The target is a VOC family protein from Berkelbacteria bacterium.

Target sequence: MDSIVHFEIPVNVPKEAKKFYNEVFGWNISQWGQQEYWMAVTTEVDEQSQRPKNPGAINGGIFKREGVFKGPIVTIAVADIETALSKIEVAGGKKVRGKEPVGEMGWTAYFEDNQGNLMGLWQSKA

Starting minibinder: SKKEKEKRLKELRKRAERILEDKEEMEEEMKAKGYSDDIINMYASMFMHHYAIVMLLIEQLEQ

Modelled complex:
């Protein structure tokens, strides 16, 4: 069983979105310098693993809406992205962007499910 | 237009390269300040998620 581990929210006005999620839900939204991507912390993390401490809780990101990004994207952790992409294609979805490294931490990919939703995949390095 | 598409692609590719450069600068700055690798990698993943979003825009535009 593969779980959701990350989310990304496209927003029109980042300053207004940061204020909204902080005031309504208590999220901690932070930016490194002037990067147009904000880390959205919704729950405490373990400092060593950087994983959420609360079972079932996830953290994510916020970014400026551009182009084709219509709504929130959820990311599903899988043991092997290439295997998942093959299963997705057989099940009526399609690959949008293949497996790409995320620094030294793992890999990400994107797919469209059989309902037309843009979704993410994550694979951790062993 | 075709010319506007090419200008947009050039801009997006430059943004993607800048994100990776800024990530390296952040990593060097945080290492110099004594932050742990775990914390540095958490911030680095933020940059790489941003990079992935920009690369998606490029791929969509090239279609």
């Amino acid at each position: 069983m593969d779980s959701i581990v990350h989310f990304e929210i496209p927003v029109n006005v980042p300053k207004e979105a940061k204020k909204f999620y902080n005031e309504v839900f208590g999220w901690n939204i932070s930016q490194w310098g002037q990067q147009e991507y904000w880390m959205a912390v919704t729950t405490e993390v373990d400092e060593q693993s950087q994983r959420p401490k609360n079972p079932g809780a996830i953290n994510g990101g916020i970014f400026k809406r551009e182009g084709v990004f219509k709504g929130p994207i959820v990311t599903i952790a899988v043991a092997d992205i290439e295997t998942a992409l093959s299963k997705i294609e057989v099940a009526g979805g399609k690959k949008v962007r293949g497996k790409e490294p995320v620094g030294e931490m793992g890999w990400t990919a994107y797919f469209e499910d059989n309902q037309g939703n843009l979704m993410g995949l994550w694979q951790s390095k062993a | 237009s075709k010319k506007e598409k090419e200008k947009r692609l050039k801009e997006l590719r430059k943004r993607a390269e800048r994100i990776l450069e800024d990530k390296e600068e952040m990593e060097e700055e945080m290492k110099a300040k004594g932050y742990s690798d775990d914390i540095i990698n958490m911030y680095a993943s933020m940059f790489m998620h941003h990079y992935a979003i920009v690369m998606l825009l490029i791929e969509q535009l090239e279609q």

All structures and binding effects here are computed rather than measured, and would need experiments to confirm them.

Problem. The starting design is the first template, the running best on which each candidate is built. In its second helix, Met46 touches the target's Trp32, Tyr37 and Met39, while His50 hydrogen-bonds to target Gln35 and meets Glu36 and Tyr37. What does Met46Ser + His50Trp do?

Solution. Predicted binding is about the same, so the template stays. Ser46 gives up target Trp32, while Trp50 keeps the histidine's partners and adds Phe63. The larger ring may compensate for the smaller serine.

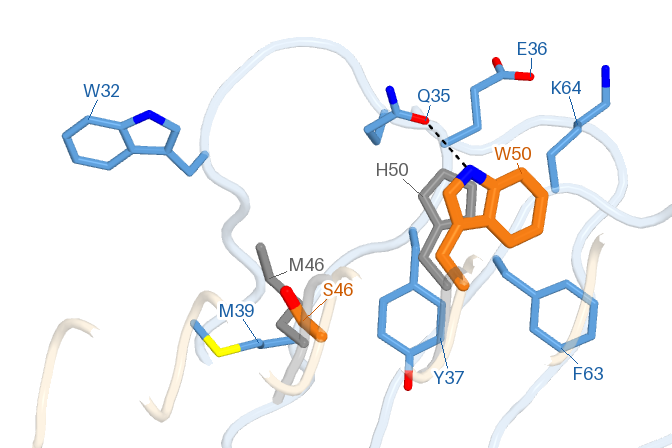
Met46Ser + His50Trp near target Trp32, Gln35, Tyr37 and Phe63, with old side chains gray, new ones orange and target residues blue. Each close-up shows one of several predicted models, with close polar atoms joined by dashes; some don't hold up in repeat predictions, and the text doesn't count them.

Problem. Binder Met42, in the second helix, rests against the target's Met39 and Gln50. How does Met42Tyr compare?

Solution. The calculation has no real preference, and the edit is dropped. Tyrosine meets the same partners, apparently doing much the same job.

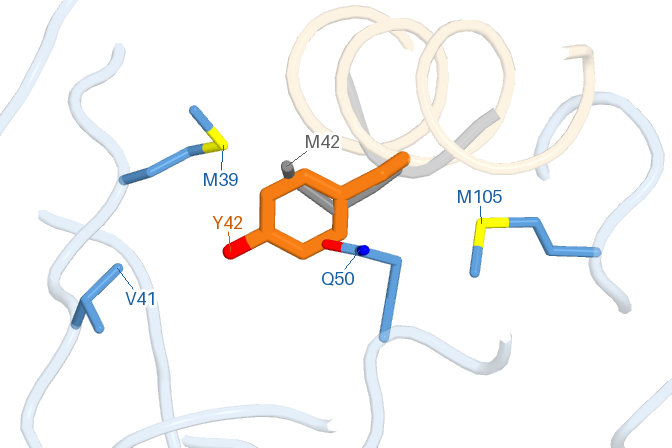
Met42Tyr with target Met39 and Gln50.

Problem. Glu29, in the binder's first helix, only grazes the target's Trp32. What follows from removing its charge with Glu29Gln?

Solution. There is no clear predicted gain or loss, and the template stands. Glutamine grazes the same ring, so the charge seems unimportant.

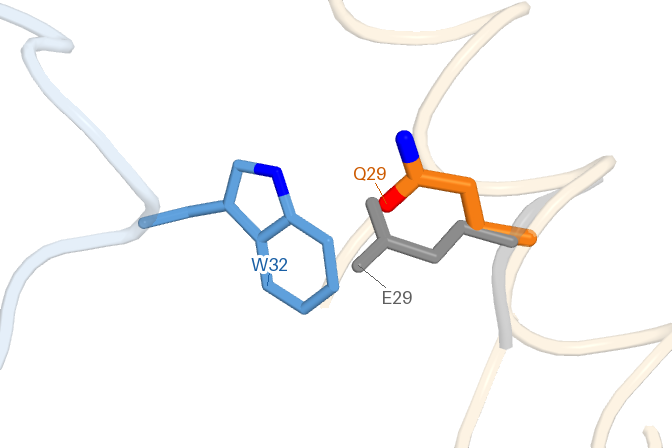
Glu29Gln beside target Trp32.

Problem. Binder His50 lies against target Glu36 and Tyr37 and hydrogen-bonds to Gln35. What about the smaller polar side chain of His50Asn?

Solution. The candidate is an equivalent predicted binder and is set aside. Asparagine loses target Glu36 but keeps Tyr37 and the bond to Gln35, suggesting that a ring is optional here.

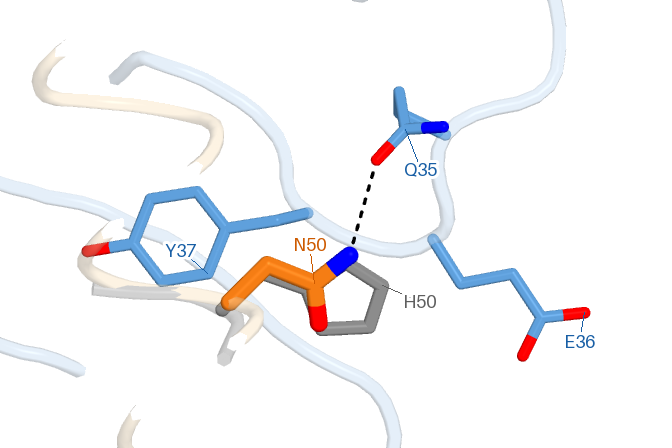
His50Asn with target Gln35, Glu36 and Tyr37.

Problem. Glu29Asp keeps the charge but shortens the binder side chain that brushes target Trp32. Does length matter?

Solution. Hardly, by the calculation, so Glu29 stays. Aspartate has no lasting contact with the target, but there was probably little to lose.

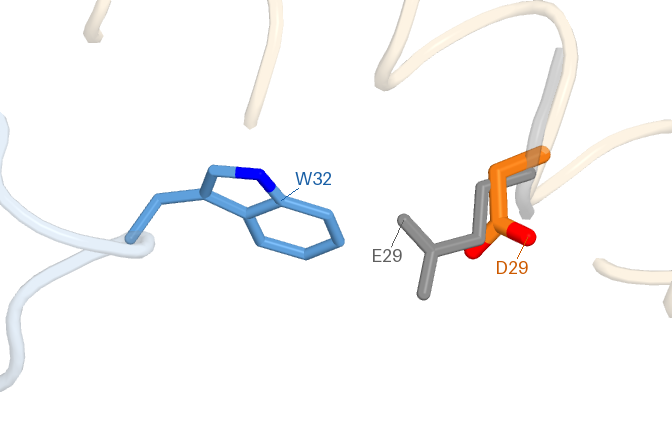
Glu29Asp near target Trp32.

Problem. Glu29Ile puts a branched hydrocarbon at that same glancing contact with target Trp32. How does it fare?

Solution. It is neither favored nor disfavored, and is not kept. Isoleucine could in principle pack on an aromatic ring, but here it never settles against the target.

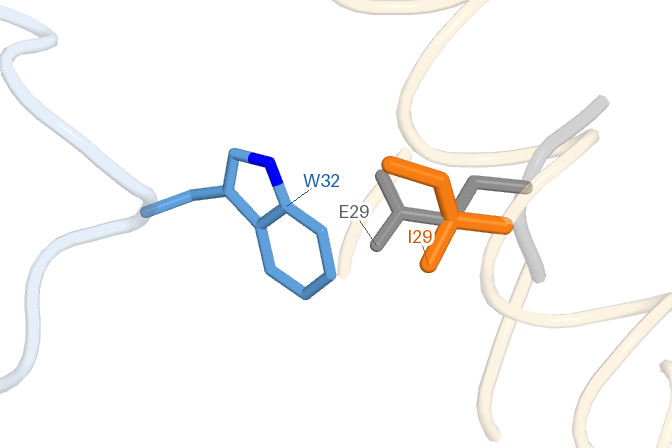
Glu29Ile near target Trp32.

Problem. Late in the binder's second helix, Met55 leans on target Arg97. What comes of Met55Tyr?

Solution. The prediction barely moves, and Met55 remains. Tyrosine also lies against Arg97, while binder Glu59 loses its salt bridge to that arginine. The ring may offset the loss, or the bridge may be worth little.

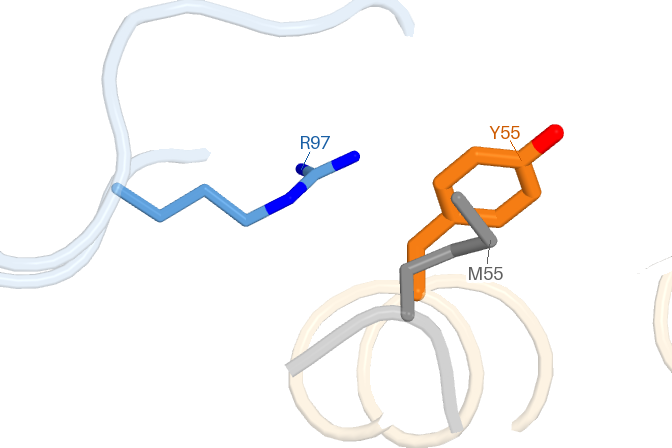
Met55Tyr against target Arg97.

Problem. In the same helix, Met48 touches target Val102, and Leu56 touches target Phe69 and Tyr110. What is the net effect of Met48Phe + Leu56Ser?

Solution. Predicted binding holds level, leaving the template unchanged. Phe48 adds target Gly103, while Ser56 keeps Phe69 and trades Tyr110 for Arg97. Opposing effects could be cancelling.

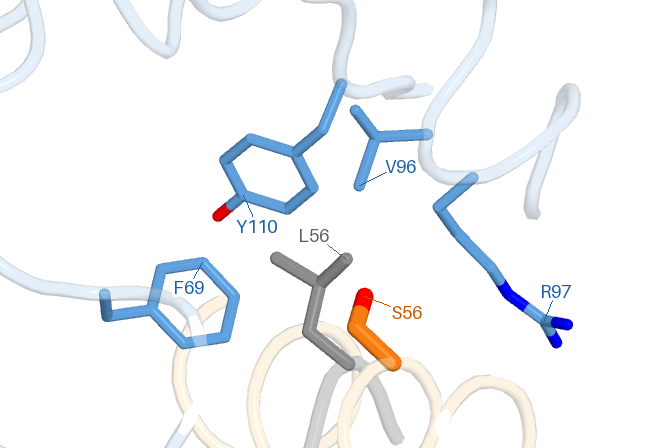
Leu56Ser with target Phe69, Arg97 and Tyr110.

Problem. Binder Glu59 packs against target Arg97 and forms a salt bridge with it, while Glu29 skims target Trp32. How does Glu29Val + Glu59Asp do?

Solution. It ties with the template in the calculation and is left behind. Val29 makes no steady contact. Asp59 keeps the salt bridge without the packing, which therefore seems dispensable.

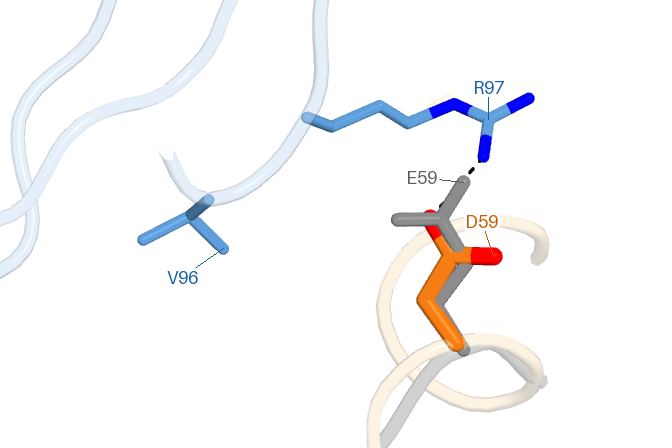
Glu59Asp with target Val96 and Arg97.

Problem. Met30, in the binder's first helix, lies on target Trp32. What happens when Met30Glu brings in a charge?

Solution. Little changes in the prediction, and methionine stays. Glutamate still touches the ring, perhaps through its hydrocarbon stem.

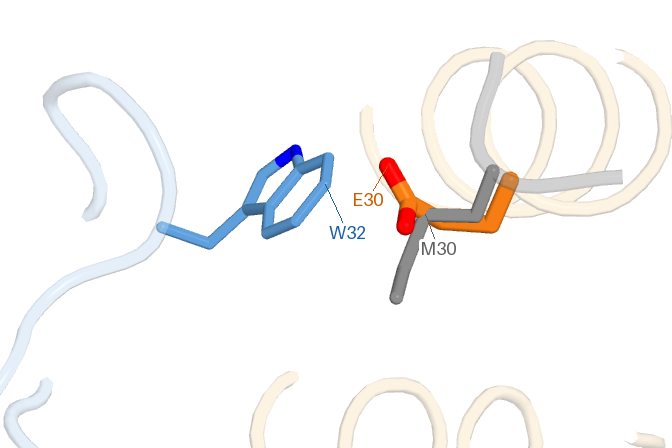
Met30Glu against target Trp32.

Problem. Early in the binder's second helix, Asp38 touches target Gln48, and Met42 touches target Met39 and Gln50. Where does Asp38Tyr + Met42His land?

Solution. Predicted binding is roughly unchanged, and neither edit is kept. Tyr38 meets target Glu47 and Gln50 instead, and His42 retains only Met39. Contacts seem to be redistributed without net benefit.

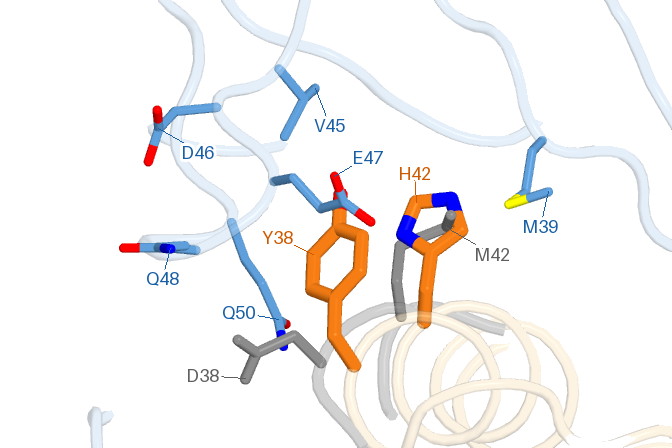
Asp38Tyr + Met42His with target Met39, Glu47, Gln48 and Gln50.

Problem. Ile53, in the binder's second helix, sits against the target's Phe63 and Phe69. What does the unbranched side chain of Ile53Met do?

Solution. The candidate is a better predicted binder and becomes the template. Met53 keeps both phenylalanines and adds target Glu8 and Tyr37, and its backbone hydrogen-bonds to target Tyr110. A longer, flexible side chain probably fits this aromatic patch more fully.

The whole binder also shifts. Its Arg15 and Ile19 engage target Gln35 as Asp22 loses its bond there, and Glu29 replaces Met30 on target Trp32, so the benefit may not be purely local.

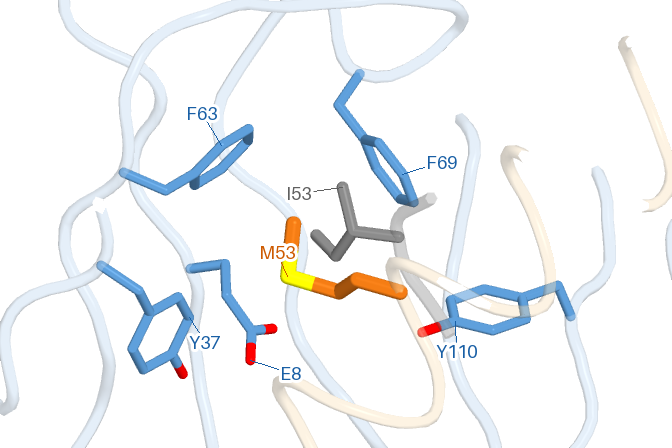
Ile53Met among target Glu8, Tyr37, Phe63, Phe69 and Tyr110.

Problem. Binder Ser45, in the second helix, scarcely reaches target Met105, and Glu59 has its salt bridge to target Arg97. What should we expect from Ser45Glu + Glu59Gln?

Solution. The calculation favors the pair, and both edits enter the template. Glu45 packs against target Met105 and Trp122. Gln59 still lies along Arg97 and exchanges the salt bridge for hydrogen bonds to that residue and to the backbone of target Val96. Longer reach at 45 and an amide able to both donate and accept at 59 are plausible reasons, but their shares cannot be separated.

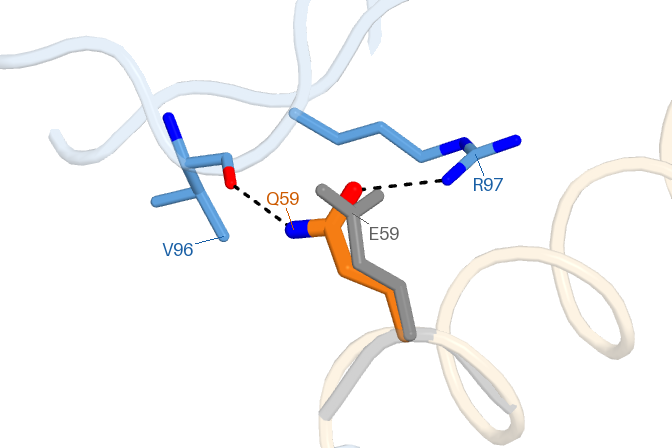
Glu59Gln with target Val96 and Arg97.

Problem. Asp22, in the binder's first helix, now only brushes target Trp32, Gly33 and Gln35. What does the extra carbon of Asp22Glu change?

Solution. Predicted binding stays about where it was, as does the template. Glu22 touches target Gly33 and hydrogen-bonds to the backbone of Gln34, while binder Tyr35 leaves target Gln50. A new hydrogen bond need not bring a net benefit.

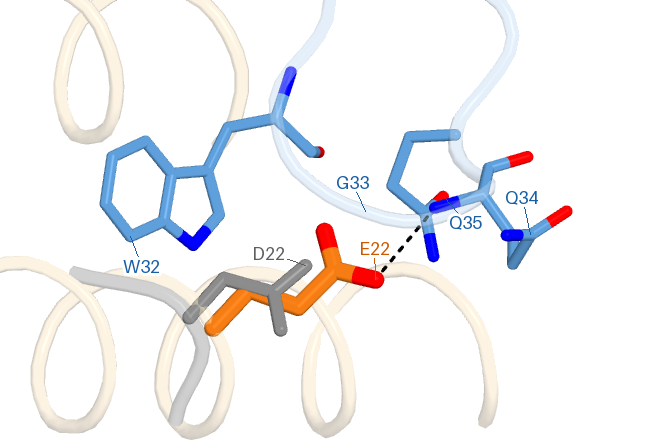
Asp22Glu beside target Trp32, Gly33, Gln34 and Gln35.

Problem. Tyr35, in the loop between the binder's helices, rests on target Gln50. How does Tyr35Arg fare?

Solution. The calculation calls it even, and tyrosine stays. Arginine finds no stable partner, and binder Ser36 loses its backbone hydrogen bond to Gln50. New contacts from binder Asp38 to target Gln50 and Met42 to target Val45 may make up the difference.

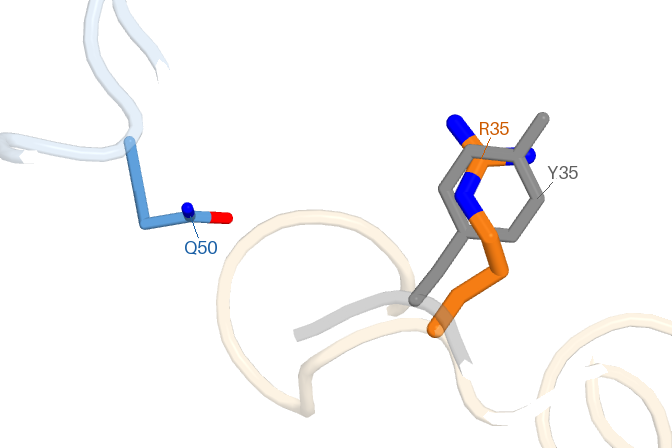
Tyr35Arg near target Gln50.

Problem. In the binder's second helix, Glu45 touches target Met105 and Trp122, and Ala52 faces target Thr108 and Tyr110. What results from Glu45Asp + Ala52Leu?

Solution. This is a poorer predicted binder, and both edits are discarded. Asp45 no longer reaches target Trp122, and Leu52 trades Tyr110 for Glu100. Aspartate may be too short, leucine too bulky for the spot, or both.

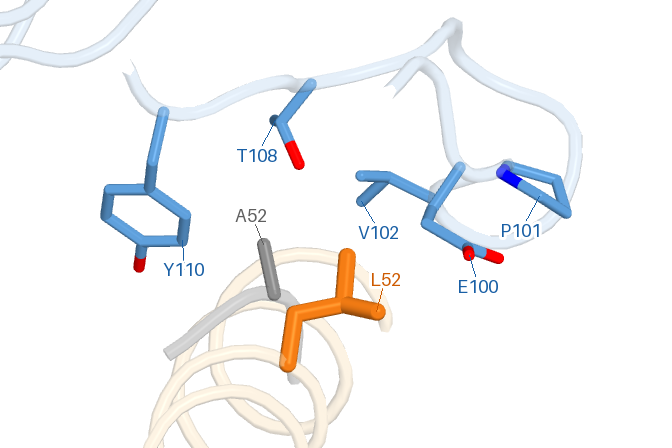
Ala52Leu with target Glu100, Thr108 and Tyr110.

Problem. Ile39, near the start of the binder's second helix, packs against Gln50 in a target loop. What does trimming it with Ile39Ala do?

Solution. The result is a predicted gain, and Ala39 joins the template. It touches target Ser49 as well as Gln50 and makes a backbone-to-backbone hydrogen bond with Ser49. Binder Asp38 also meets Ser49, and binder Ser36 switches its hydrogen bond from target Gln50 to the backbone of Gln48. Removing bulk probably lets the two backbones draw closer.

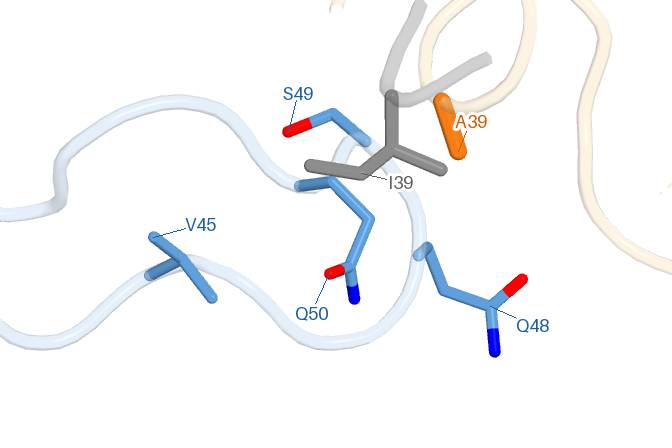
Ile39Ala beside target Gln48, Ser49 and Gln50.

Problem. Binder Met48 now touches target Val102, Met105 and Trp122, while Asp22 skims the target from Trp32 to Gln35. How does Asp22Glu + Met48Tyr compare?

Solution. It is favored by the calculation and becomes the template. Tyr48 keeps the methionine's partners and adds target Gly103, and Glu22 again meets Gly33 and bonds to the Gln34 backbone. Asp22Glu alone was neutral, which hints that the broad tyrosine ring helps, but that was on an earlier template and the edits may cooperate.

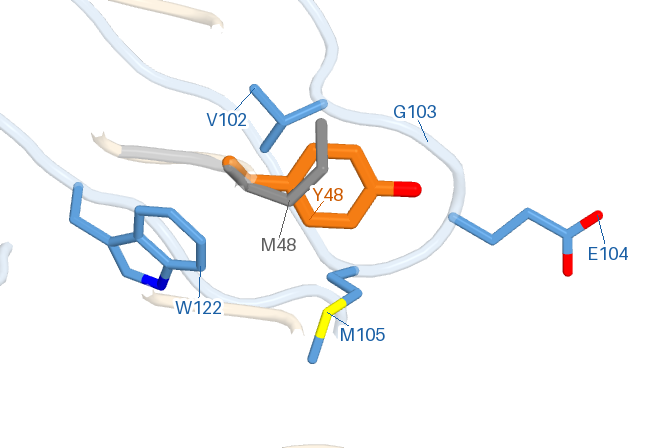
Met48Tyr with target Val102, Gly103, Met105 and Trp122.

Problem. Binder Glu29 now packs against target Trp32, and Met42 against target Gln50 and Arg51. What do the two rings of Glu29Phe + Met42Tyr bring?

Solution. No clear predicted change appears, so the template holds. Both keep their partners, and Tyr42 adds a hydrogen bond to target Asn59. However, binder Met46 loses target Gly60 and Phe47 loses target Met39, which may cancel any benefit.

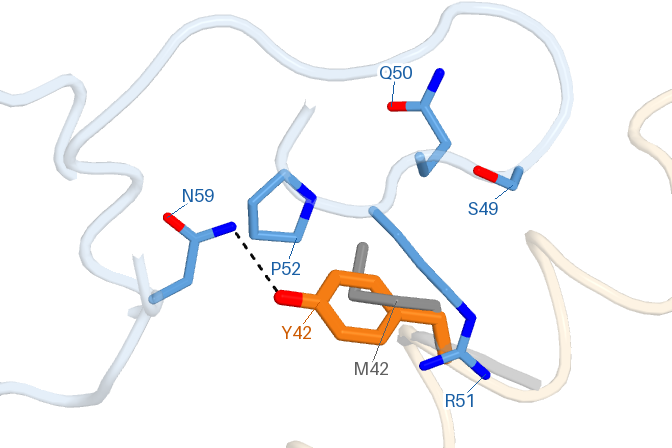
Met42Tyr with target Gln50, Arg51 and Asn59.

The best design carries Asp22Glu + Ile39Ala + Ser45Glu + Met48Tyr + Ile53Met + Glu59Gln. It is a far better predicted binder than the start, with a confidently modelled interface.

Final sequence: SKKEKEKRLKELRKRAERILEEKEEMEEEMKAKGYSDDAINMYAEMFYHHYAMVMLLIQQLEQ

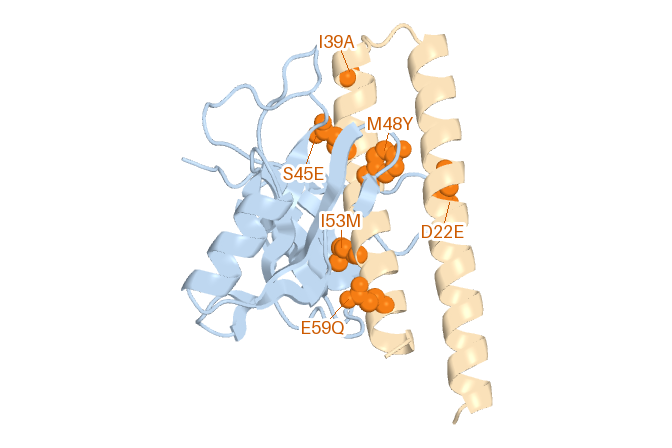
The final complex, with the target pale blue, the binder pale orange and side chains that differ from the start as orange spheres.

The predictions favor a binder whose second helix carries most of the interface. The clearest preferences are flexible methionine at binder position 53, among the target's Tyr37, Phe63 and Phe69, and small alanine at 39, against the target's Ser49 and Gln50.

Edits favored in pairs suggest a long side chain at 45 reaching target Trp122, tyrosine at 48 covering target Val102 and Gly103, and glutamine at 59 bonding to target Val96 and Arg97. Glutamate at 22, bonded to the target's Gln34 backbone, fits but was not enough alone. Binder Met46, Phe47, His49, Leu56 and Leu57 supply further modelled packing, though none was tested singly.

The calculations argue against branched bulk at 39 and against combining a shortened side chain at 45 with a larger one at 52. The substitutions tried at 29, 30, 35, 38, 42, 50 and 55 brought no predicted gain, even when they added an aromatic ring.